Mutating an antibody against carbon monoxide dehydrogenase subunit G

The target is carbon monoxide dehydrogenase subunit G from Bacteroidota: MKIKGNYTLSTTPEIFWQMVMDPDVLEKVTPGIKELKALSPDNYEALSEVKVGPVRGNFKGNLSIKDKVEQEGCTLVIDQKSKMGNVIAEIVMTLAPEGEGQTKVEYTGEAKMSGTLASMGQRIMSGVVSTLSKQFFKSMEAEIAARKA

The starting antibody Fv, numbered sequentially along each chain, is: VH: QVQLVQSGAEVKKPGASVKVSCKASGYTFTDDTMHWVRQAPGQGLEWMGTIRFSDDYTNYAQKFQGRVSMTRDTSTSTVYMELSSLRYEDTAVYYCARRLREETGGYGPKPTYGLGYWGQGTLVTVSS VL: QSVLTQPASVSGSPGQSITISCTGTSSNIGGIGIVSWYQQHPGKAPKLMIYENSKRPSGVSSRFSGSKSGNTASLTISGLQAEDEADYYCFSYVNSSYQVFGGGTKLTVL

The predicted pose of the binder on its target:
């Protein structure tokens, strides 16, 4: 399954990078997250509960970050297990300034799914990913806005 | 219901080390971070650092890098702060503190950025 | 000295309003730094009065309010009472490795 999207935030690449690389922020803004446990630098075990359309359940597994270029991008490596099946994904995220005080975040990648998740099909699962991504970015924008007062 | 109970007062000589404990009760230990804050007599509050219970992840204020060590014992719900190479200016009350948590839209309580729970403090006196 | 500057003391009469300032820089309050305020009576542990710039914990009087503008955070106490006499500290969380208290303000109720 291919993953593709973008979001423009009312903040600079420097601020967004500071926020997204802070585990305290990630635990607060990531949809469904119950626990984000640091195993080593840039390696986490995530426990989450997803409730988006037909995808409902607990997910547990690894999240790691590699290929970091400060304020420009990184690669997210996702390996999650659930009763509905497993998800393995690699997602490249890039940041660029967009006009005054804005940042465009683009993300592209591929996900491999098993079990019930694989049988749902690309259209359903693309809708789930889009919903989770929008929730993440809206929460991140709200967090940044709350800090500015 | 949340309680943080610290070890008793200590008197140490310059150059020694001190280890202060903070035992937590009334909540699940594994999903939060303990802060350490000190206050010298007649002075203000000073943030020293944090330790996360689940993974022993630590962050130290630059001033204390190389002299402070924070550890935890998950079996006793206890964190420790050890300060080495003590000087007279390390005489202070040492507090442990934990963030207030609040409900966030059906995903259960999550930590805020406010230190809502404090231990009673531990006086450490550095004296010859 | 703290990078967050508070007045050393402030005074007011019962029933009045007072404001305690906390001035930082673009590296903290003026940037992504988020502010909390603590009250401390002599010999006691600090108590959280305001968090996340302007929120009150359960059990804190609505007489206490917080705000932030530019590099400055403010704690306002209305309807001043004798028991409000205490030390007050601002605190800015910037990230997991950079967190800082202000120098503190002694509030006297005359």
């Amino acid at each position: 399954m291919k993953i593709k999207g973008n979001y423009t935030l009312s903040t600079t690449p420097e601020i967004f990078w500071q926020m997204v690389m802070d585990p305290d922020v990630l635990e607060k803004v990531t949809p469904g997250i119950k626990e984000l446990k640091a195993l080593s630098p840039d390696n986490y075990e995530a426990l989450s509960e997803v409730k988006v359309g037909p995808v409902r359940g607990n997910f547990k597994g690894n999240l790691s970050i590699k290929d970091k270029v400060e304020q420009e991008g990184c690669t997210l490596v996702i390996d999650q297990k659930s009763k509905m099946g497993n998800v393995i994904a690699e997602i490249v995220m890039t940041l660029a300034p967009e006009g005054e005080g804005q940042t465009k975040v683009e993300y592209t990648g591929e996900a491999k799914m098993s079990g019930t998740l694989a049988s749902m099909g690309q259209r359903i699962m693309s809708g789930v990913v889009s919903t989770l991504s929008k929730q993440f970015f809206k929460s991140m924008e709200a967090e940044i806005a709350a800090r500015k007062a | 219901q949340v309680q943080l109970v610290q070890s008793g007062a200590e008197v140490k000589k310059p150059g020694a080390s001190v280890k202060v404990s903070c035992k937590a009760s009334g909540y699940t230990f594994t999903d939060d971070t303990m802060h350490w804050v000190r206050q010298a007599p007649g002075q203000g509050l000073e943030w020293m650092g944090t330790i996360r219970f689940s993974d022993d992840y630590t962050n130290y204020a630059q001033k204390f890098q190389g002299r402070v060590s924070m550890t935890r014992d998950t079996s006793t719900s206890t964190v420790y702060m050890e300060l080495s190479s003590l000087r007279y200016e390390d005489t202070a009350v040492y507090y442990c503190a934990r963030r207030l948590r609040e409900e966030t839209g059906g995903y259960g309580p999550k930590p805020t950025y406010g230190l809502g729970y404090w231990g009673q403090g531990t006086l450490v006196t550095v004296s010859s | 000295q703290s990078v967050l500057t508070q007045p050393a003391s402030v005074s007011g009469s019962p029933g009045q309003s007072i404001t305690i300032s906390c001035t930082g820089t673009s590296s903290n309050i003026g940037g992504i730094g988020i502010v909390s305020w603590y009250q401390q009576h002599p010999g006691k542990a600090p108590k959280l009065m305001i968090y996340e710039n302007s929120k009150r914990p359960s059990g804190v009087s609505s007489r206490f309010s917080g705000s932030k503008s530019g590099n400055t955070a403010s704690l306002t106490i209305s309807g001043l009472q004798a028991e409000d006499e205490a030390d007050y500290y601002c605190f800015s969380y910037v990230n997991s490795s950079y967190q800082v208290f202000g120098g503190g303000t002694k509030l006297t109720v005359l």

Every structure and binding outcome here comes from computation, and none is measured.

1. Is heavy-chain Y107H/P111W predicted to bind better than the starting design? Yes, it is an improvement. In CDR-H3, Y107 lies against target G32, while H107 has no lasting contact. P111 only grazes target K28, but the much larger W111 packs against target D24 and K28 and hydrogen bonds to E27 and K28. Tryptophan is the likelier contributor, though neither mutation is tested alone. This mutant becomes the reference.

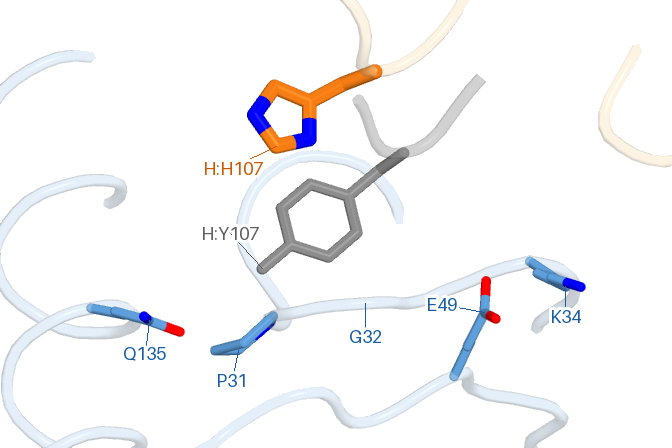
Heavy-chain Y107H near target G32, K34 and Q135, with the old side chain gray, the new one orange and target residues blue. Dashes in these pictures mark polar contacts in a single prediction; only those that persist from model to model count as bonds in the text.

2. How does light-chain G33L affect the modelled bound state? It greatly destabilises it. G33, in CDR-L1, only brushes target R147, and with leucine there the complex has no reliable pose to interpret. The loop may need glycine's flexibility or small size, and G33 stays.

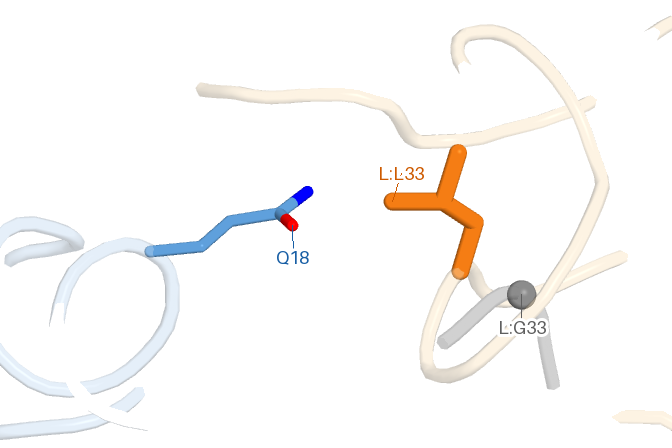
Light-chain G33L beside target Q18.

3. How do heavy-chain D55E and light-chain I32Q change predicted engagement? They weaken it. In CDR-H2, D55 contacts target K37 and the A38 backbone, and E55 holds neither. In CDR-L1, I32 covers target I15, Q18 and M19, whereas polar Q32 packs only against I15, keeping the backbone hydrogen bond to R147. Either loss could matter, and both mutations are dropped.

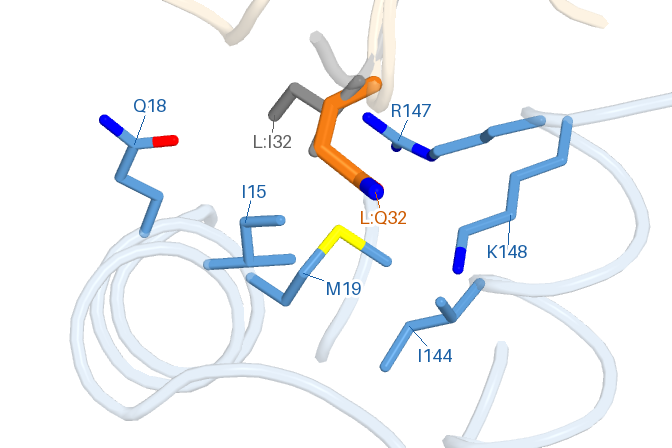
Light-chain I32Q with target I15, Q18, M19 and R147.

4. Could heavy-chain D55Q give a tighter predicted hold? Yes, a much tighter one. Glutamine gives up aspartate's contacts with target K37 and A38, while heavy-chain R52 gains a salt bridge to target D24 and heavy-chain P109 settles against target E27. Both gains also appear in mutant 3, so they cannot fully explain the result. This is the new reference.

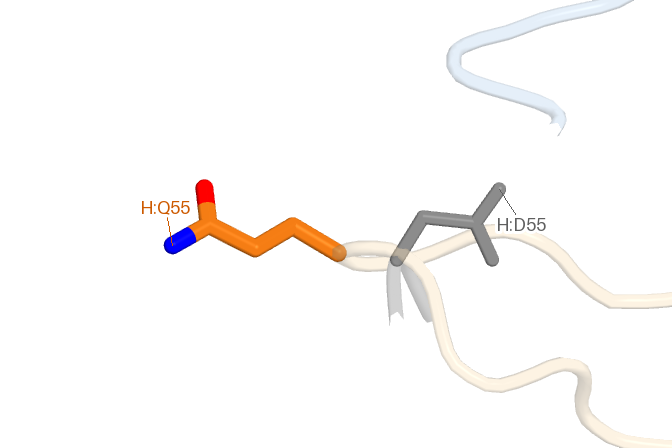
Heavy-chain D55Q, with the old binder overlaid on the new pose and no target residue close enough to draw.

5. Is light-chain N53K neutral for predicted binding? Yes, it is. This CDR-L2 position swaps a hydrogen bond to the backbone of target R147 for one to A149. The longer lysine seems to do the same job further along the target's tail. The reference is unchanged.

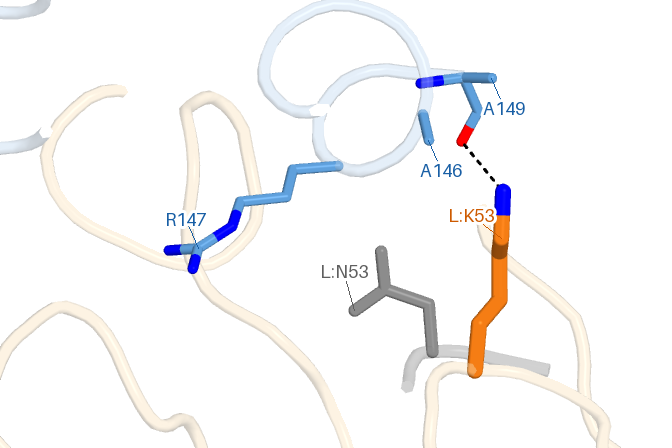
Light-chain N53K near target A146, R147 and A149.

6. Is light-chain G31P/N53K expected to engage the target more strongly? Yes, more strongly. G31 only skims target K148, whereas P31 rests on the hydrophobic target I15. K53 now hydrogen bonds to the backbone of target A145 and K148, and heavy-chain R52 adds a salt bridge to target E27. Since N53K alone is neutral, proline probably helps, by itself or with the lysine. Both mutations enter the reference.

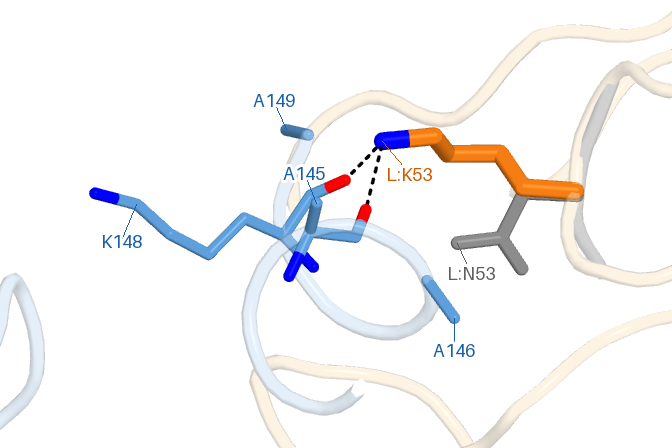
Light-chain N53K near target A145, K148 and A149, with the old binder overlaid on the new pose.

7. Does heavy-chain Q55D improve on the reference in predicted binding? No, it is on par. Q55 by now lies against target K37, as does the restored aspartate, which also sits near the like-charged target E35. Heavy-chain R52 loses its bridge to target D24. The large effect in mutant 4 thus seems to depend on the surrounding sequence or pose. Q55 stays.

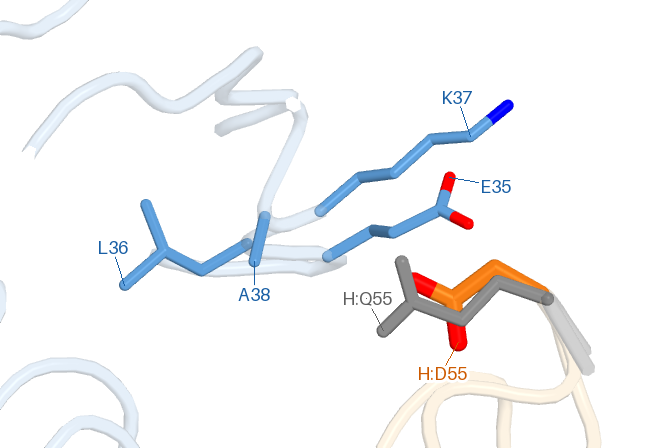
Heavy-chain Q55D beside target E35, L36, K37 and A38.

8. What does light-chain I34V do to the computed bound state? It strongly destabilises it. I34, in CDR-L1, packs against target A146 and R147, but valine, one carbon smaller, reaches only R147. Several CDR-H3 contacts also disappear, suggesting that a close fit here helps seat the whole antibody. I34 is retained.

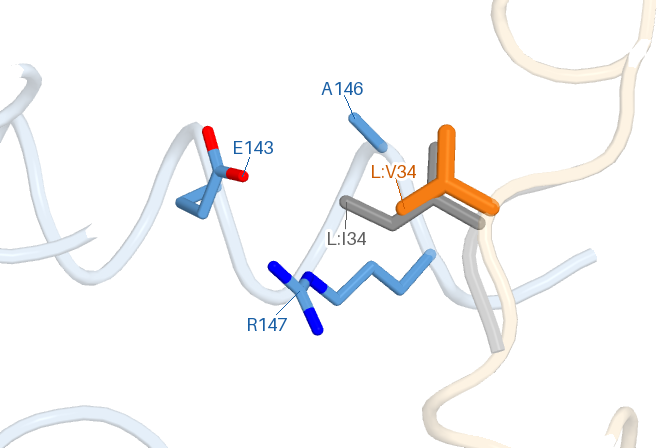
Light-chain I34V with target E143, A146 and R147.

9. How does light-chain I32F/Y98M alter modelled engagement? It weakens it. F32 keeps isoleucine's contacts and adds target E14, while position 98 in CDR-L3 has no consistent contact either way. Heavy-chain P109 slips off target K28 and I33. The bulky ring may shift the pose, or Y98 may support the antibody's own structure. Neither mutation is kept.

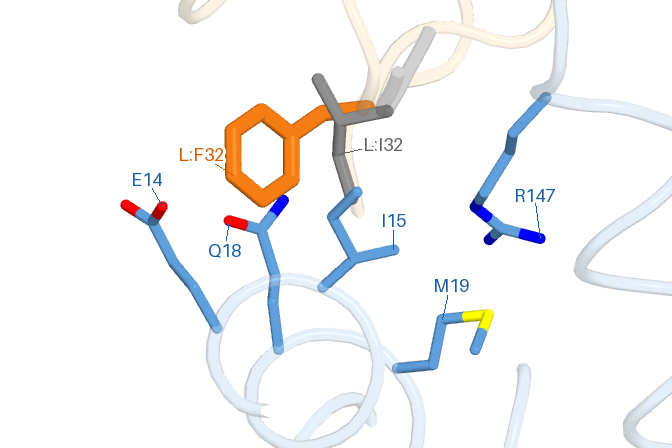
Light-chain I32F with target E14, I15, Q18 and R147.

10. Could heavy-chain P109Q with light-chain I34V tighten the predicted hold? No, it becomes far looser. The CDR-H3 proline lies against target E27, K28 and I33, and glutamine keeps none of these contacts. V34 again misses target A146. I34V alone already causes a large drop, so the cost of P109Q is unclear. The reference stands.

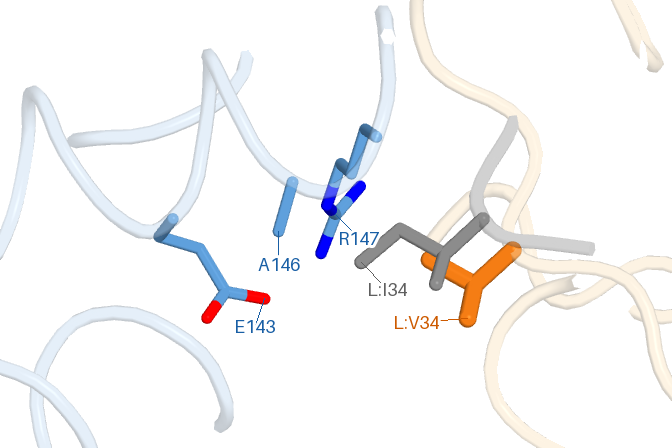
Light-chain I34V, in the double mutant, near target E143, A146 and R147.

11. Is heavy-chain R52Y a neutral change in the prediction? No, it is detrimental. R52, in CDR-H2, forms salt bridges with target D24 and E27. Tyrosine packs against D24 and hydrogen bonds to it, but has no charge to offer, and nearby contacts with target E35 and K37 vanish. This acidic patch appears to prefer a positive partner, and R52 stays.

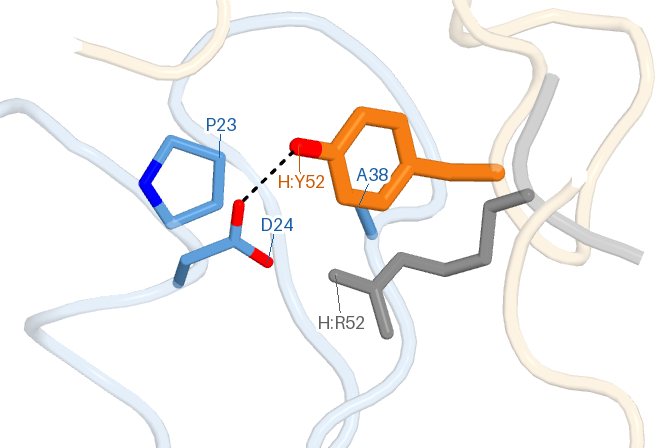
Heavy-chain R52Y near target P23, D24 and A38, with the old binder overlaid on the new pose.

12. Will heavy-chain T112D make predicted engagement stronger? No, it makes it weaker. T112, in CDR-H3, hardly meets target K28, while aspartate forms a salt bridge with it. Light-chain N95 loses touch with target D22, but the contacts do not clearly explain the decline. The new bridge may not repay the cost of stripping water from two charges. The mutation is dropped.

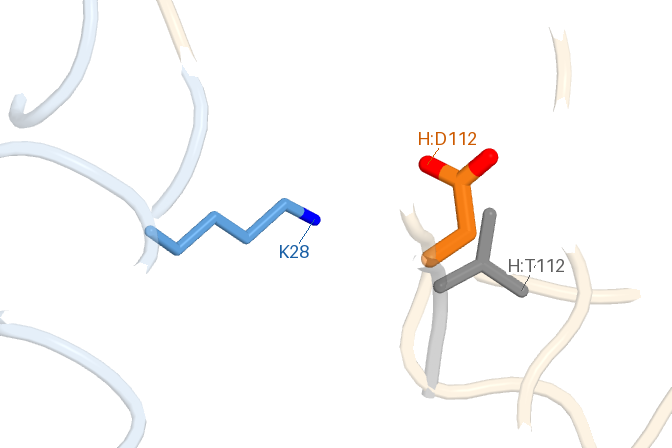
Heavy-chain T112D beside target K28.

13. Is heavy-chain P109A with light-chain S96D an improvement in modelled binding? No, it is comparable. A109 loses proline's contact with target I33 but makes backbone hydrogen bonds with E27 and K28, helped perhaps by an amide hydrogen that proline lacks. In CDR-L3, S96 is only at the fringe of the interface, while D96 packs against target P23 near the like-charged D22. Gains and losses may cancel, and the reference remains.

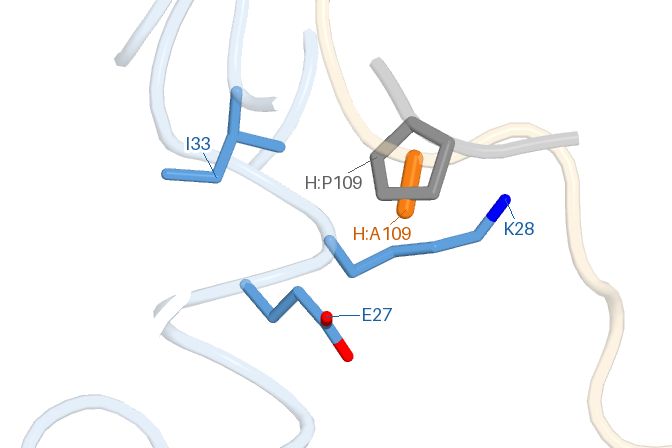
Heavy-chain P109A with target E27, K28 and I33.

14. How does light-chain I32D affect the predicted bound state? It sharply destabilises it. I32 packs against target I15 and Q18 and hydrogen bonds to R147 through its backbone, while aspartate makes only glancing contact with all three. A short, charged side chain probably suits this partly hydrophobic surface poorly. I32 stays.

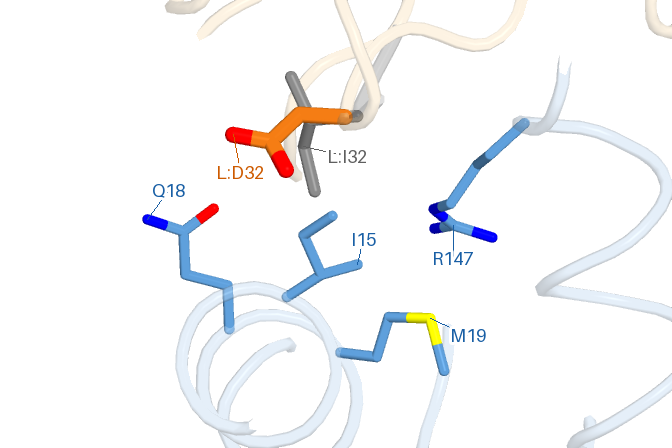
Light-chain I32D near target I15, Q18, M19 and R147.

15. How does heavy-chain D31S change computed engagement? It leaves it about the same. This CDR-H1 aspartate only grazes target K34, and serine sits just as loosely by target E27 and K34. The charge seems to matter little at this edge, and the reference keeps D31.

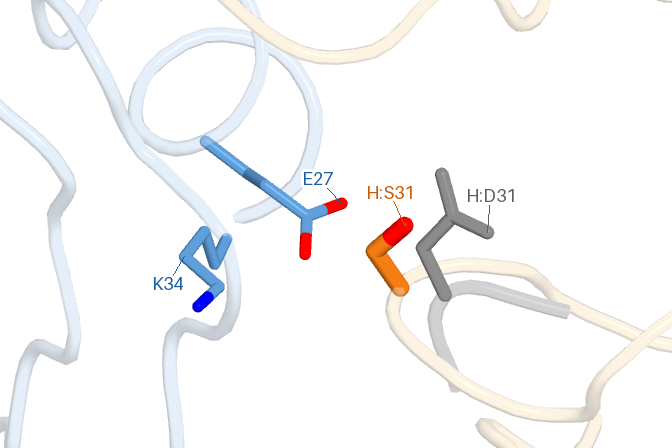
Heavy-chain D31S near target E27 and K34.

16. Could heavy-chain W111T with light-chain K53N give a tighter hold in the model? No, a much looser one. Small T111 only brushes target K28, losing tryptophan's packing and hydrogen bonds across D24, E27 and K28. N53 still bonds to the target backbone, at A146 and R147 instead of A145 and K148. Asparagine and lysine are interchangeable in mutant 5, so losing tryptophan is the likelier cause. Both mutations are discarded.

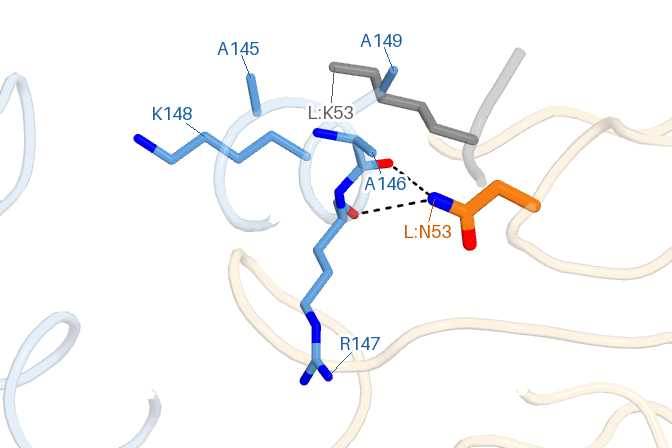
Light-chain K53N beside target residues A145 to A149.

17. Is heavy-chain Q55M with light-chain K53Y neutral for expected binding? Yes, roughly neutral. Methionine extends glutamine's contact with target K37 to E35 and L36. Tyrosine trades lysine's hydrogen bonds for packing against target R147 and A149, while some CDR-H3 contacts fade. Both positions seem tolerant, though opposing effects could be hidden. The reference is unchanged.

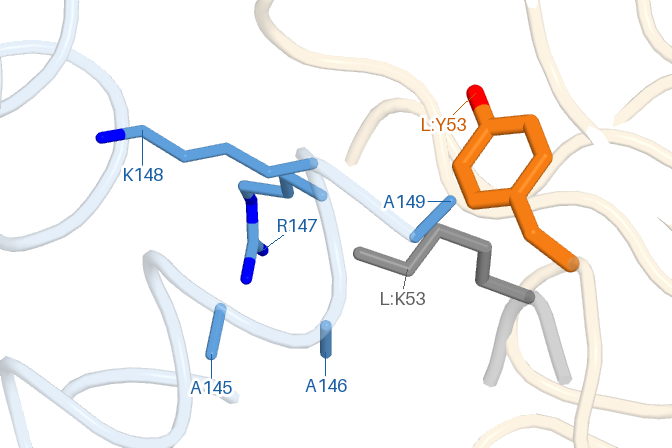
Light-chain K53Y beside target residues A145 to A149.

The best design is mutant 6, which carries heavy-chain D55Q/Y107H/P111W and light-chain G31P/N53K. It has a confidently modelled interface and is predicted to bind far better than the starting design.

Its sequence is: VH: QVQLVQSGAEVKKPGASVKVSCKASGYTFTDDTMHWVRQAPGQGLEWMGTIRFSQDYTNYAQKFQGRVSMTRDTSTSTVYMELSSLRYEDTAVYYCARRLREETGGHGPKWTYGLGYWGQGTLVTVSS VL: QSVLTQPASVSGSPGQSITISCTGTSSNIGPIGIVSWYQQHPGKAPKLMIYEKSKRPSGVSSRFSGSKSGNTASLTISGLQAEDEADYYCFSYVNSSYQVFGGGTKLTVL

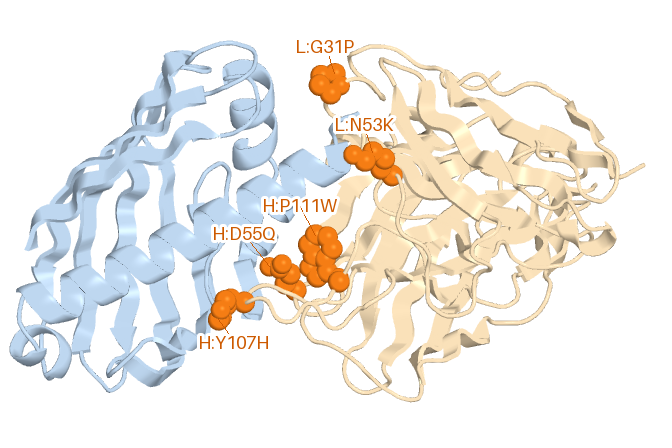
The final complex, with the target pale blue, the binder pale orange and side chains that differ from the start as orange spheres.

So what does this target want? Around target D22, D24, E27 and K28, the predictions favor a positive charge at heavy-chain 52 and, judging from paired mutations, a large tryptophan at heavy-chain 111. Heavy-chain R99 and light-chain Y93 add polar contacts there, although neither is varied.

Around target I15, Q18, A146 and R147, they favor closely fitting nonpolar side chains in CDR-L1: isoleucine at light-chain 32 and 34, probably proline at 31, and glycine kept at 33. Light-chain 53 and heavy-chain 31 look more forgiving. So does heavy-chain 55 in the final setting, though glutamine is strongly preferred to aspartate earlier.

The predictions argue against shortening light-chain I34, putting leucine at light-chain 33, removing the charge of heavy-chain R52, or placing aspartate at light-chain 32 or heavy-chain 112, even where that creates a salt bridge.